Biochemist: How does a binder cover exposed hydrophobic side chains on a set of strands while accommodating the positive and negative charges beside them? That is the problem at this site on an FG-GAP repeat protein from Synergistales.

The target is: MRRPRIWLQAARLSVLVGLFLNGLAYRVWAAPVSSLIERFQECVPDREILLTLAGDCNADGIEDLVVMYRENENENRMVAVYSSNGNFLVSEWTRAPLENYRMQWRDIDERPPVELLVSGQKGIHIGFAVFRFVEGKWISLFGEGMEDCC

The starting design, a helical minibinder of 92 residues, is: SMKEKIEELLEVLLEADPEEALSLARALFREAIEINKKYGGVSAEDFNYLNKIFEVVEEFSEGKISEKTYQKALAGLKEKPGFDVEEFLKLQ

Co-folded model of the target and the binder:
């Protein structure tokens, strides 16, 4: 929805035909969300998935998946299932808001990778954070209220 | 105050074209971050309000919503910071 569909449609026609003829090892343009969820579940089993957000978190042209999940009754976490060297990996986790949580891609400074905005709350304590994905980690560029919300 | 700056942005955005609107929204968002780092006084609520405005502007700049929809969404945000932009845009 937030990404133009033009590259996906063009990639779908050309790439699918070529990959079929040459014996594909990977779907270099996009993996189905269900297969990214399976990769998450292999690495982080038995957790309730709360929210997912598809996008190219490391700017390699391949669609990834951000997964927010419940670690326990008092803690939510988020990771990326991201492409690296032909494989999908699960990133280091960072703490996520407990309630009313949202994740959005937002290009604030026109520099890749696109920023991830995370907001939420714990009771009356509202938090807002801006992350950039760097080498398997969510780097906090900015945060307000995050000590109390999460 | 940041609330006053946001209200001024909304007035300017009502008359902005897509490229101008996106540039203005980015500039205020970056300014809000810098103001808060230097002086404090920009709440998470203020950032959420800016982010709602940014979402409307981004949809407009990408050609995903009409000028009418854009102006209706901005008018809703101007009337109340709690305007549900996401639900409004989904129904369009």
């Amino acid at each position: 929805m937030r990404r133009p569909r033009i590259w996906l449609q063009a990639a779908r026609l050309s790439v699918l035909v070529g990959l079929f003829l040459n014996g594909l090892a990977y779907r270099v343009w996009a993996a189905p969300v269900s297969s990214l969820i399976e990769r998450f579940q292999e690495c982080v089993p038995d957790r309730e998935i709360l929210l997912t957000l598809a996008g190219d978190c490391n700017a390699d042209g391949i669609e990834d998946l951000v997964v927010m999940y419940r670690e326990n009754e008092n803690e939510n976490r988020m990771v990326a299932v991201y492409s690296s060297n032909g494989n999908f990996l699960v990133s280091e986790w960072t703490r996520a808001p407990l309630e009313n949580y949202r994740m959005q891609w937002r290009d604030i400074d026109e520099r890749p990778p696109v920023e991830l905005l995370v907001s939420g709350q714990k009771g009356i304590h509202i938090g807002f954070a801006v992350f950039r994905f760097v080498e398997g980690k969510w780097i906090s560029l900015f945060g307000e209220g995050m000590e109390d919300c999460c | 105050s940041m609330k006053e700056k946001i209200e001024e942005l909304l007035e300017v955005l009502l008359e902005a074209d897509p490229e101008e609107a996106l540039s203005l929204a980015r500039a205020l968002f970056r300014e809000a971050i810098e103001i808060n780092k230097k002086y404090g006084g920009v709440s998470a609520e203020d950032f959420n309000y800016l982010n709602k405005i940014f979402e409307v502007v981004e949809e407009f700049s990408e050609g995903k919503i009409s000028e009418k929809t854009y102006q209706k969404a901005l008018a809703g945000l101007k009337e109340k910071p709690g305007f549900d932009v996401e639900e409004f845009l989904k129904l369009q």

Structural biologist: Every structure and binding outcome here is computed, not measured. Each round mutates the best design so far, the incumbent, and is judged against it.

Biochemist: What do N51D and E67K do for the binder?

Structural biologist: They bring a large predicted gain, and both are kept. On helix 3, N51 hydrogen-bonds to target Q104 and R106 and touches F128; D51 instead forms salt bridges with R102 and R106 and touches L117. Binder position 67 makes no lasting contact, so charge pairing is the likelier cause, though it is not isolated.

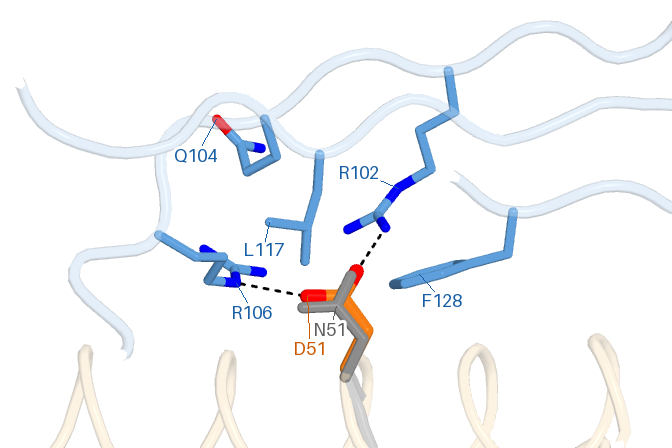
N51D near target R102, Q104, R106, L117 and F128, with the old side chain gray, the new orange and the target blue. The close-ups each come from a single predicted structure, whose polar contacts are dashed; the text goes by what most predictions agree on, which may be fewer bonds.

Biochemist: What about F29I, N36L and K37L, on helix 2?

Structural biologist: The variant is far less likely to bind, by the model, and has no reliable placement. In the incumbent, F29 rests against target I108, L117 and F128, while N36 and K37 hydrogen-bond to target E144 and the L141 backbone, respectively. Leucine side chains cannot make those bonds, which may contribute.

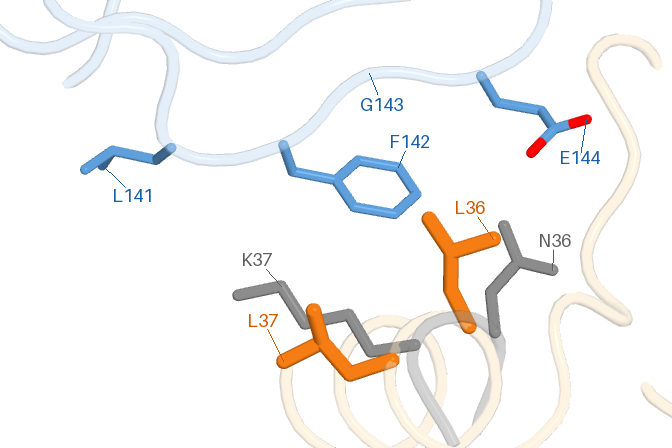
K37L and N36L laid onto the earlier pose, near target L141, F142 and E144.

Biochemist: And F29I with A44V?

Structural biologist: A large predicted loss, with no dependable pose. A44, on helix 3, sits against target I126 and G127, where valine may be too bulky. But F29I is common to both losing variants and could be responsible.

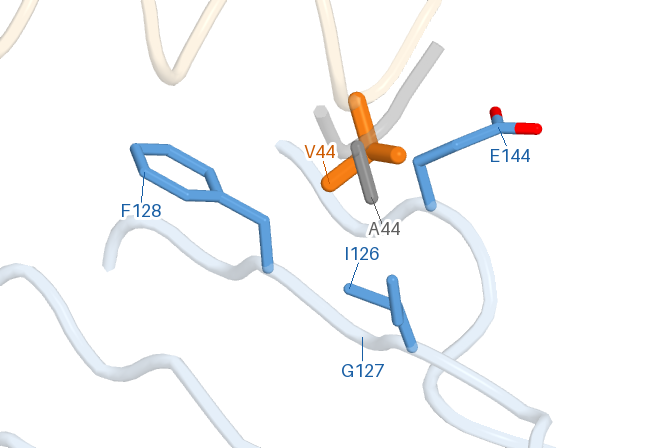
A44V beside target I126, G127 and F128.

Biochemist: How do R26H, E45K and E86D fare?

Structural biologist: The calculation strongly disfavors them and leaves the pose uncertain. The incumbent's R26, on helix 2, pairs with target D107 and E110; its E45 touches target I126, and its E86, on helix 5, pairs with target R102. Shorter, mostly neutral histidine probably replaces arginine poorly.

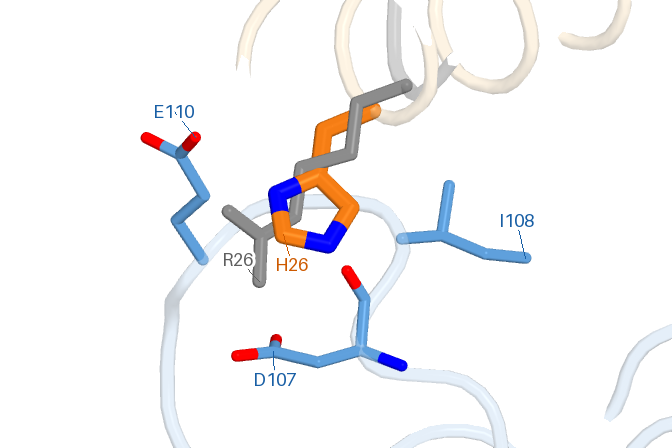
R26H with target D107, I108 and E110.

Biochemist: What comes of F29L, A44L and E58Y?

Structural biologist: That design is expected to be a much weaker binder, and it cannot be placed reliably. Tyrosine removes the charge that E58 offers target R106, and leucine at 44 may crowd target I126 and G127. The effects cannot be separated here.

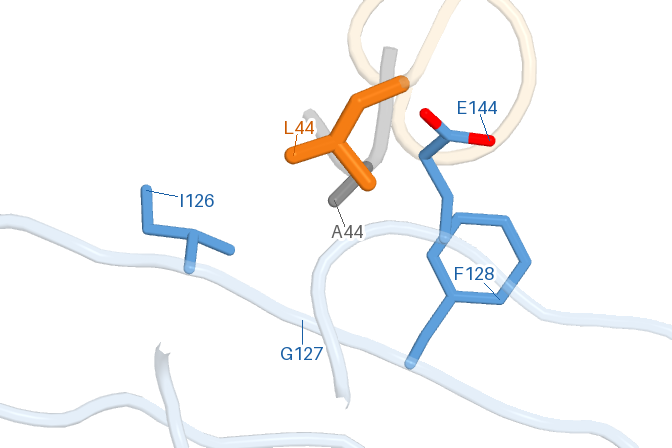
A44L near target I126, G127 and F128.

Biochemist: Suppose I33L comes with D51N?

Structural biologist: The pair is predicted to impair binding greatly. On helix 2, L33 keeps the contact with target F142 and adds I108, but N51 trades its salt bridges for hydrogen bonds. That supports a role for the charge, although binder N36 and K37 also lose hydrogen bonds.

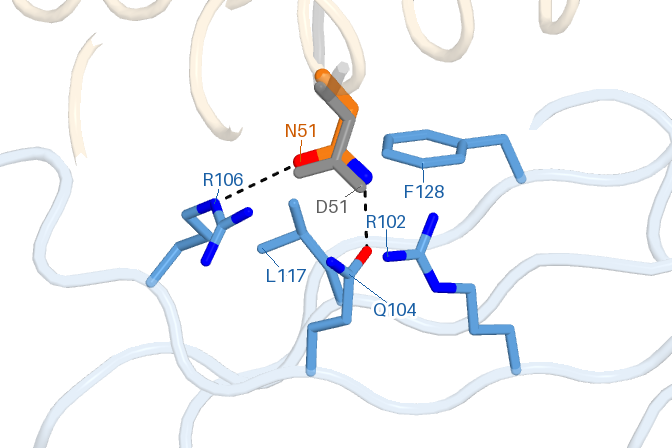
D51N among target R102, Q104, R106 and F128.

Biochemist: And R30I alone?

Structural biologist: Predicted binding is about the same, so the incumbent stays. Isoleucine gives up a hydrogen bond to the target's I108 backbone but still lies against D109, suggesting that this bond from helix 2 is dispensable.

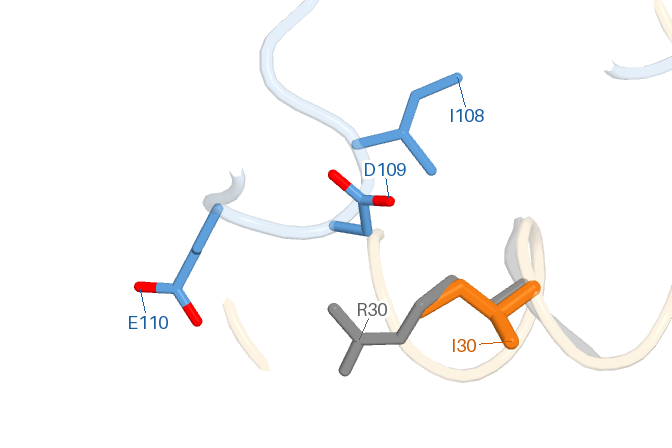
R30I beside target I108, D109 and E110.

Biochemist: What happens with R26V and E55D?

Structural biologist: Binding becomes far less likely, by the model, and no trustworthy pose emerges. Valine cannot reproduce R26's salt bridges to target D107 and E110, while aspartate shortens the helix 3 acid that reaches target R102 and R106. Either could matter.

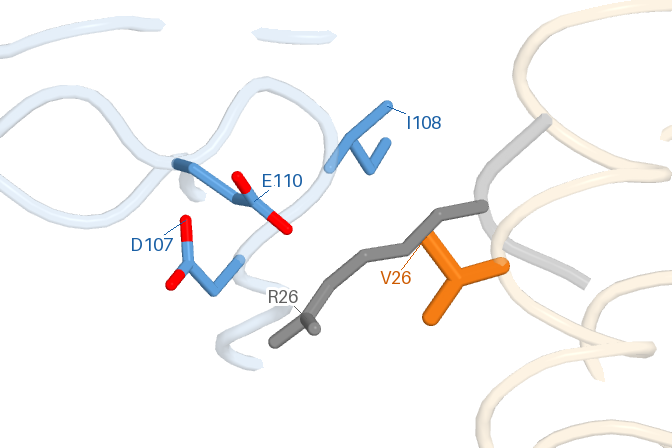
R26V near target D107, I108 and E110.

Biochemist: How about I33V, K37L and D51E?

Structural biologist: They are heavily disfavored by the calculation, with no settled pose to inspect. The incumbent's I33 and K37 both lean on target F142, so that packing may suffer. Glutamate preserves the charge at 51, but its extra length may fit the target arginines poorly.

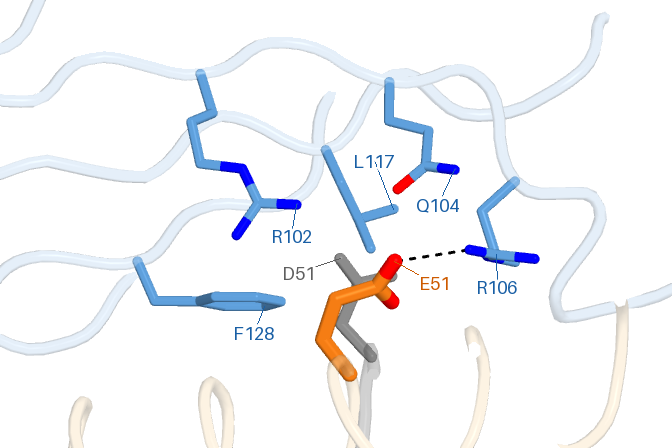
D51E with target R102, R106 and L117.

Biochemist: Where do E45W and D51S lead?

Structural biologist: To a predicted loss. Despite its size, W45 only grazes target I126, which E45 lies against. S51 hydrogen-bonds to target Q104 and touches F128, but lacks aspartate's salt bridges, a plausible cost.

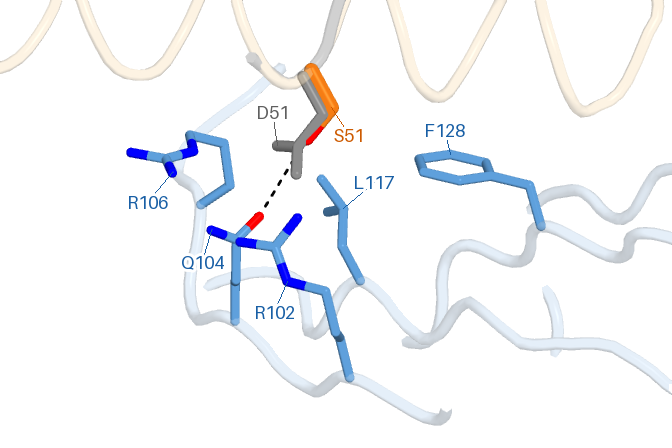
D51S among target R102, Q104, R106 and F128.

Biochemist: And E45D together with E55D?

Structural biologist: This is expected to be a weaker binder. D45 scarcely reaches target I126, and D55 keeps target R106 and gains Q104 but loses R102. With the charges unchanged, reach seems to matter.

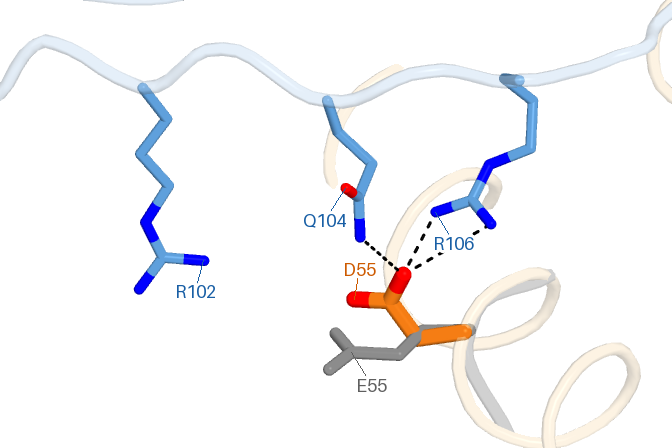
E55D beside target R102, Q104 and R106.

Biochemist: What does N48I do?

Structural biologist: It is predicted to improve binding and joins the incumbent. N48, on helix 3, only brushes target S119, I126 and F128, whereas isoleucine settles against S119. A nonpolar side chain probably suits this largely hydrophobic neighborhood, even though binder K37 loses its hydrogen bond to target L141.

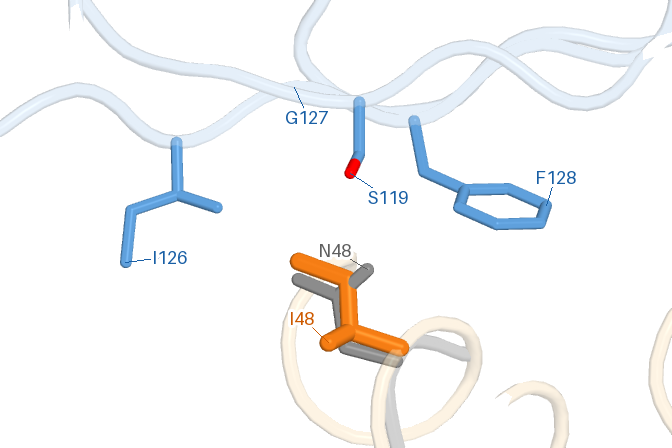
N48I near target S119, I126 and F128.

Biochemist: What about D51Q and P81R?

Structural biologist: The predicted loss is large. Neutral Q51 contacts target Q104, L117 and F128 but forfeits the salt bridge to R106, and binder E55 and E86 lose salt bridges too. Loop position 81 has no stable contact either way, which points toward D51Q.

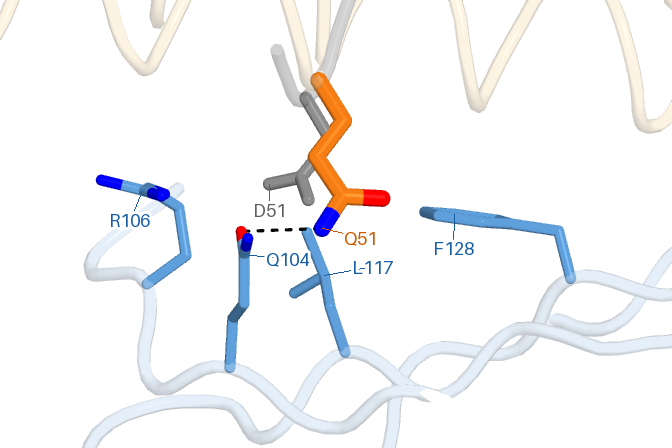
D51Q with target Q104, R106, L117 and F128.

Biochemist: And F47L with D51T?

Structural biologist: By the model, that variant is much less likely to bind. On helix 3, L47 retains target F128 and F142 but drops E144; T51 retains target L117 but loses the R106 pairing. The missing carboxylate is again a suspect.

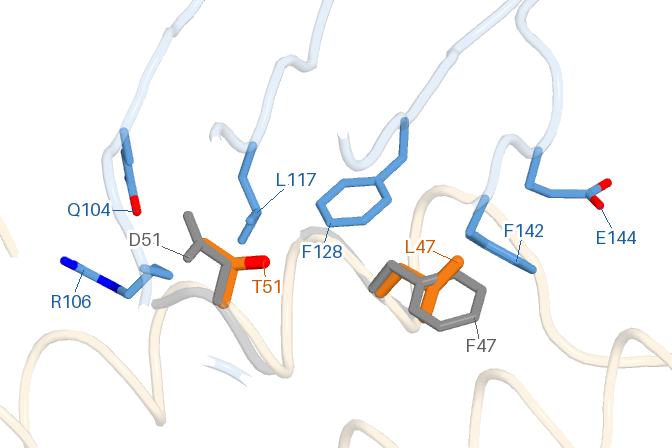
F47L and D51T near target R106, L117, F128, F142 and E144.

Biochemist: How do S43T, F47M and F54M turn out?

Structural biologist: The calculation favors them, and all are carried forward. Loop residue T43, like serine, hardly meets the target. M47 keeps target F128 and F142 while dropping E144, and M54 still lies along target R106. Binder N36, V42 and A44 gain packing against target E144, F142 and F128, respectively, though binder K37 and E55 lose contacts. Flexible methionines may let their neighbors settle closer, but no single mutation can be credited.

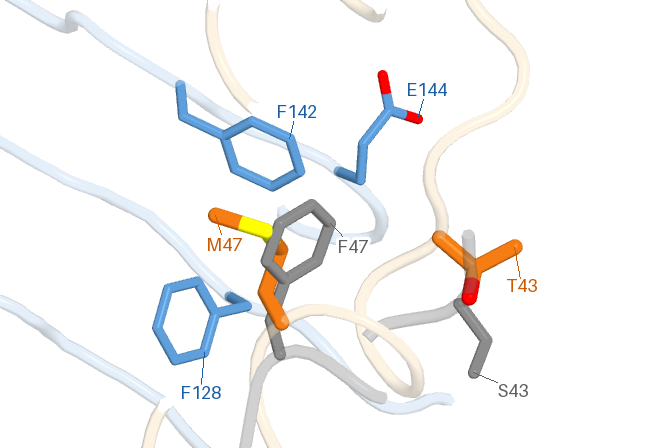
F47M and S43T beside target F128, F142 and E144.

Biochemist: What is the effect of E15K?

Structural biologist: Essentially no predicted change, and it is not kept. Neither side chain at this helix 1 position engages the target consistently.

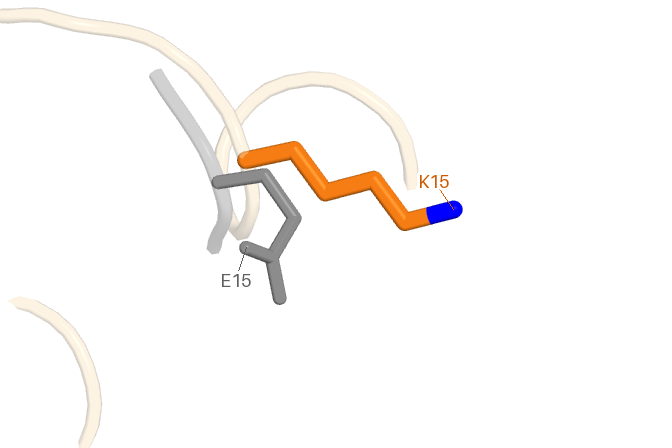
E15K, with no target residue close enough to draw.

Biochemist: And F29L with E58N?

Structural biologist: The calculation finds a near tie, so the incumbent stands. L29 keeps target I108 but loses L117 and F128, and N58 gives up the salt bridge to target R106. Binder I33 gains target V130, but the contacts do not clearly explain this tolerance.

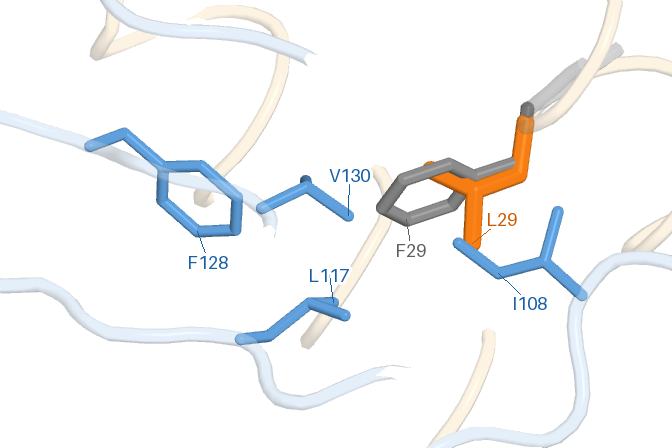
F29L among target I108, L117, F128 and V130.

Biochemist: Which design comes out best overall?

Structural biologist: The one carrying S43T, F47M, N48I, N51D, F54M and E67K. It is expected to be a far stronger binder than the start, and its interface is predicted with confidence.

Its sequence is: SMKEKIEELLEVLLEADPEEALSLARALFREAIEINKKYGGVTAEDMIYLDKIMEVVEEFSEGKISKKTYQKALAGLKEKPGFDVEEFLKLQ

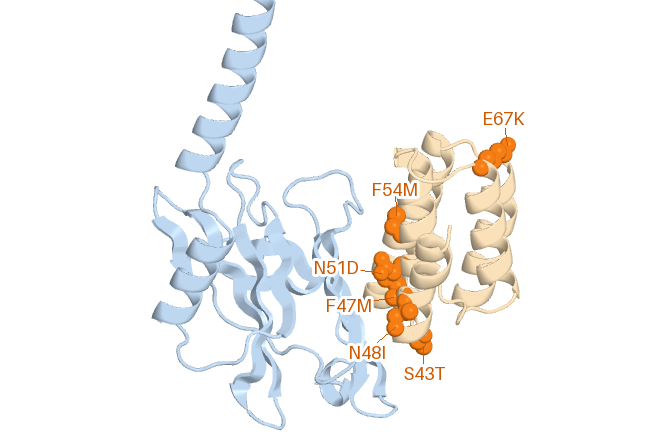
The final complex, with the target pale blue, the binder pale orange and side chains that differ from the start as orange spheres.

Biochemist: So what does this target want from a binder?

Structural biologist: The predictions favor a nonpolar center flanked by matched charges. Aspartate at binder 51, facing target R106, has the best support: every variant replacing it fares worse, though each carries other mutations. Binder E58 and E86 add pairings with target R106 and R102, while binder R26 answers target D107 and E110.

In the center, the calculation favors hydrophobic side chains at binder 29, 33, 47 and 48, covering target I108, L117, F128 and F142, with a small alanine at 44 against target I126 and G127. Isoleucine at 30 is tolerated, as is leucine at 29 alongside asparagine at 58.

The predictions argue against neutralizing 51, replacing R26, enlarging 44, putting isoleucine at 29 or leucine at 37, and shortening the glutamates at 45 and 55. Each of those cautions rests on mutations made in combination.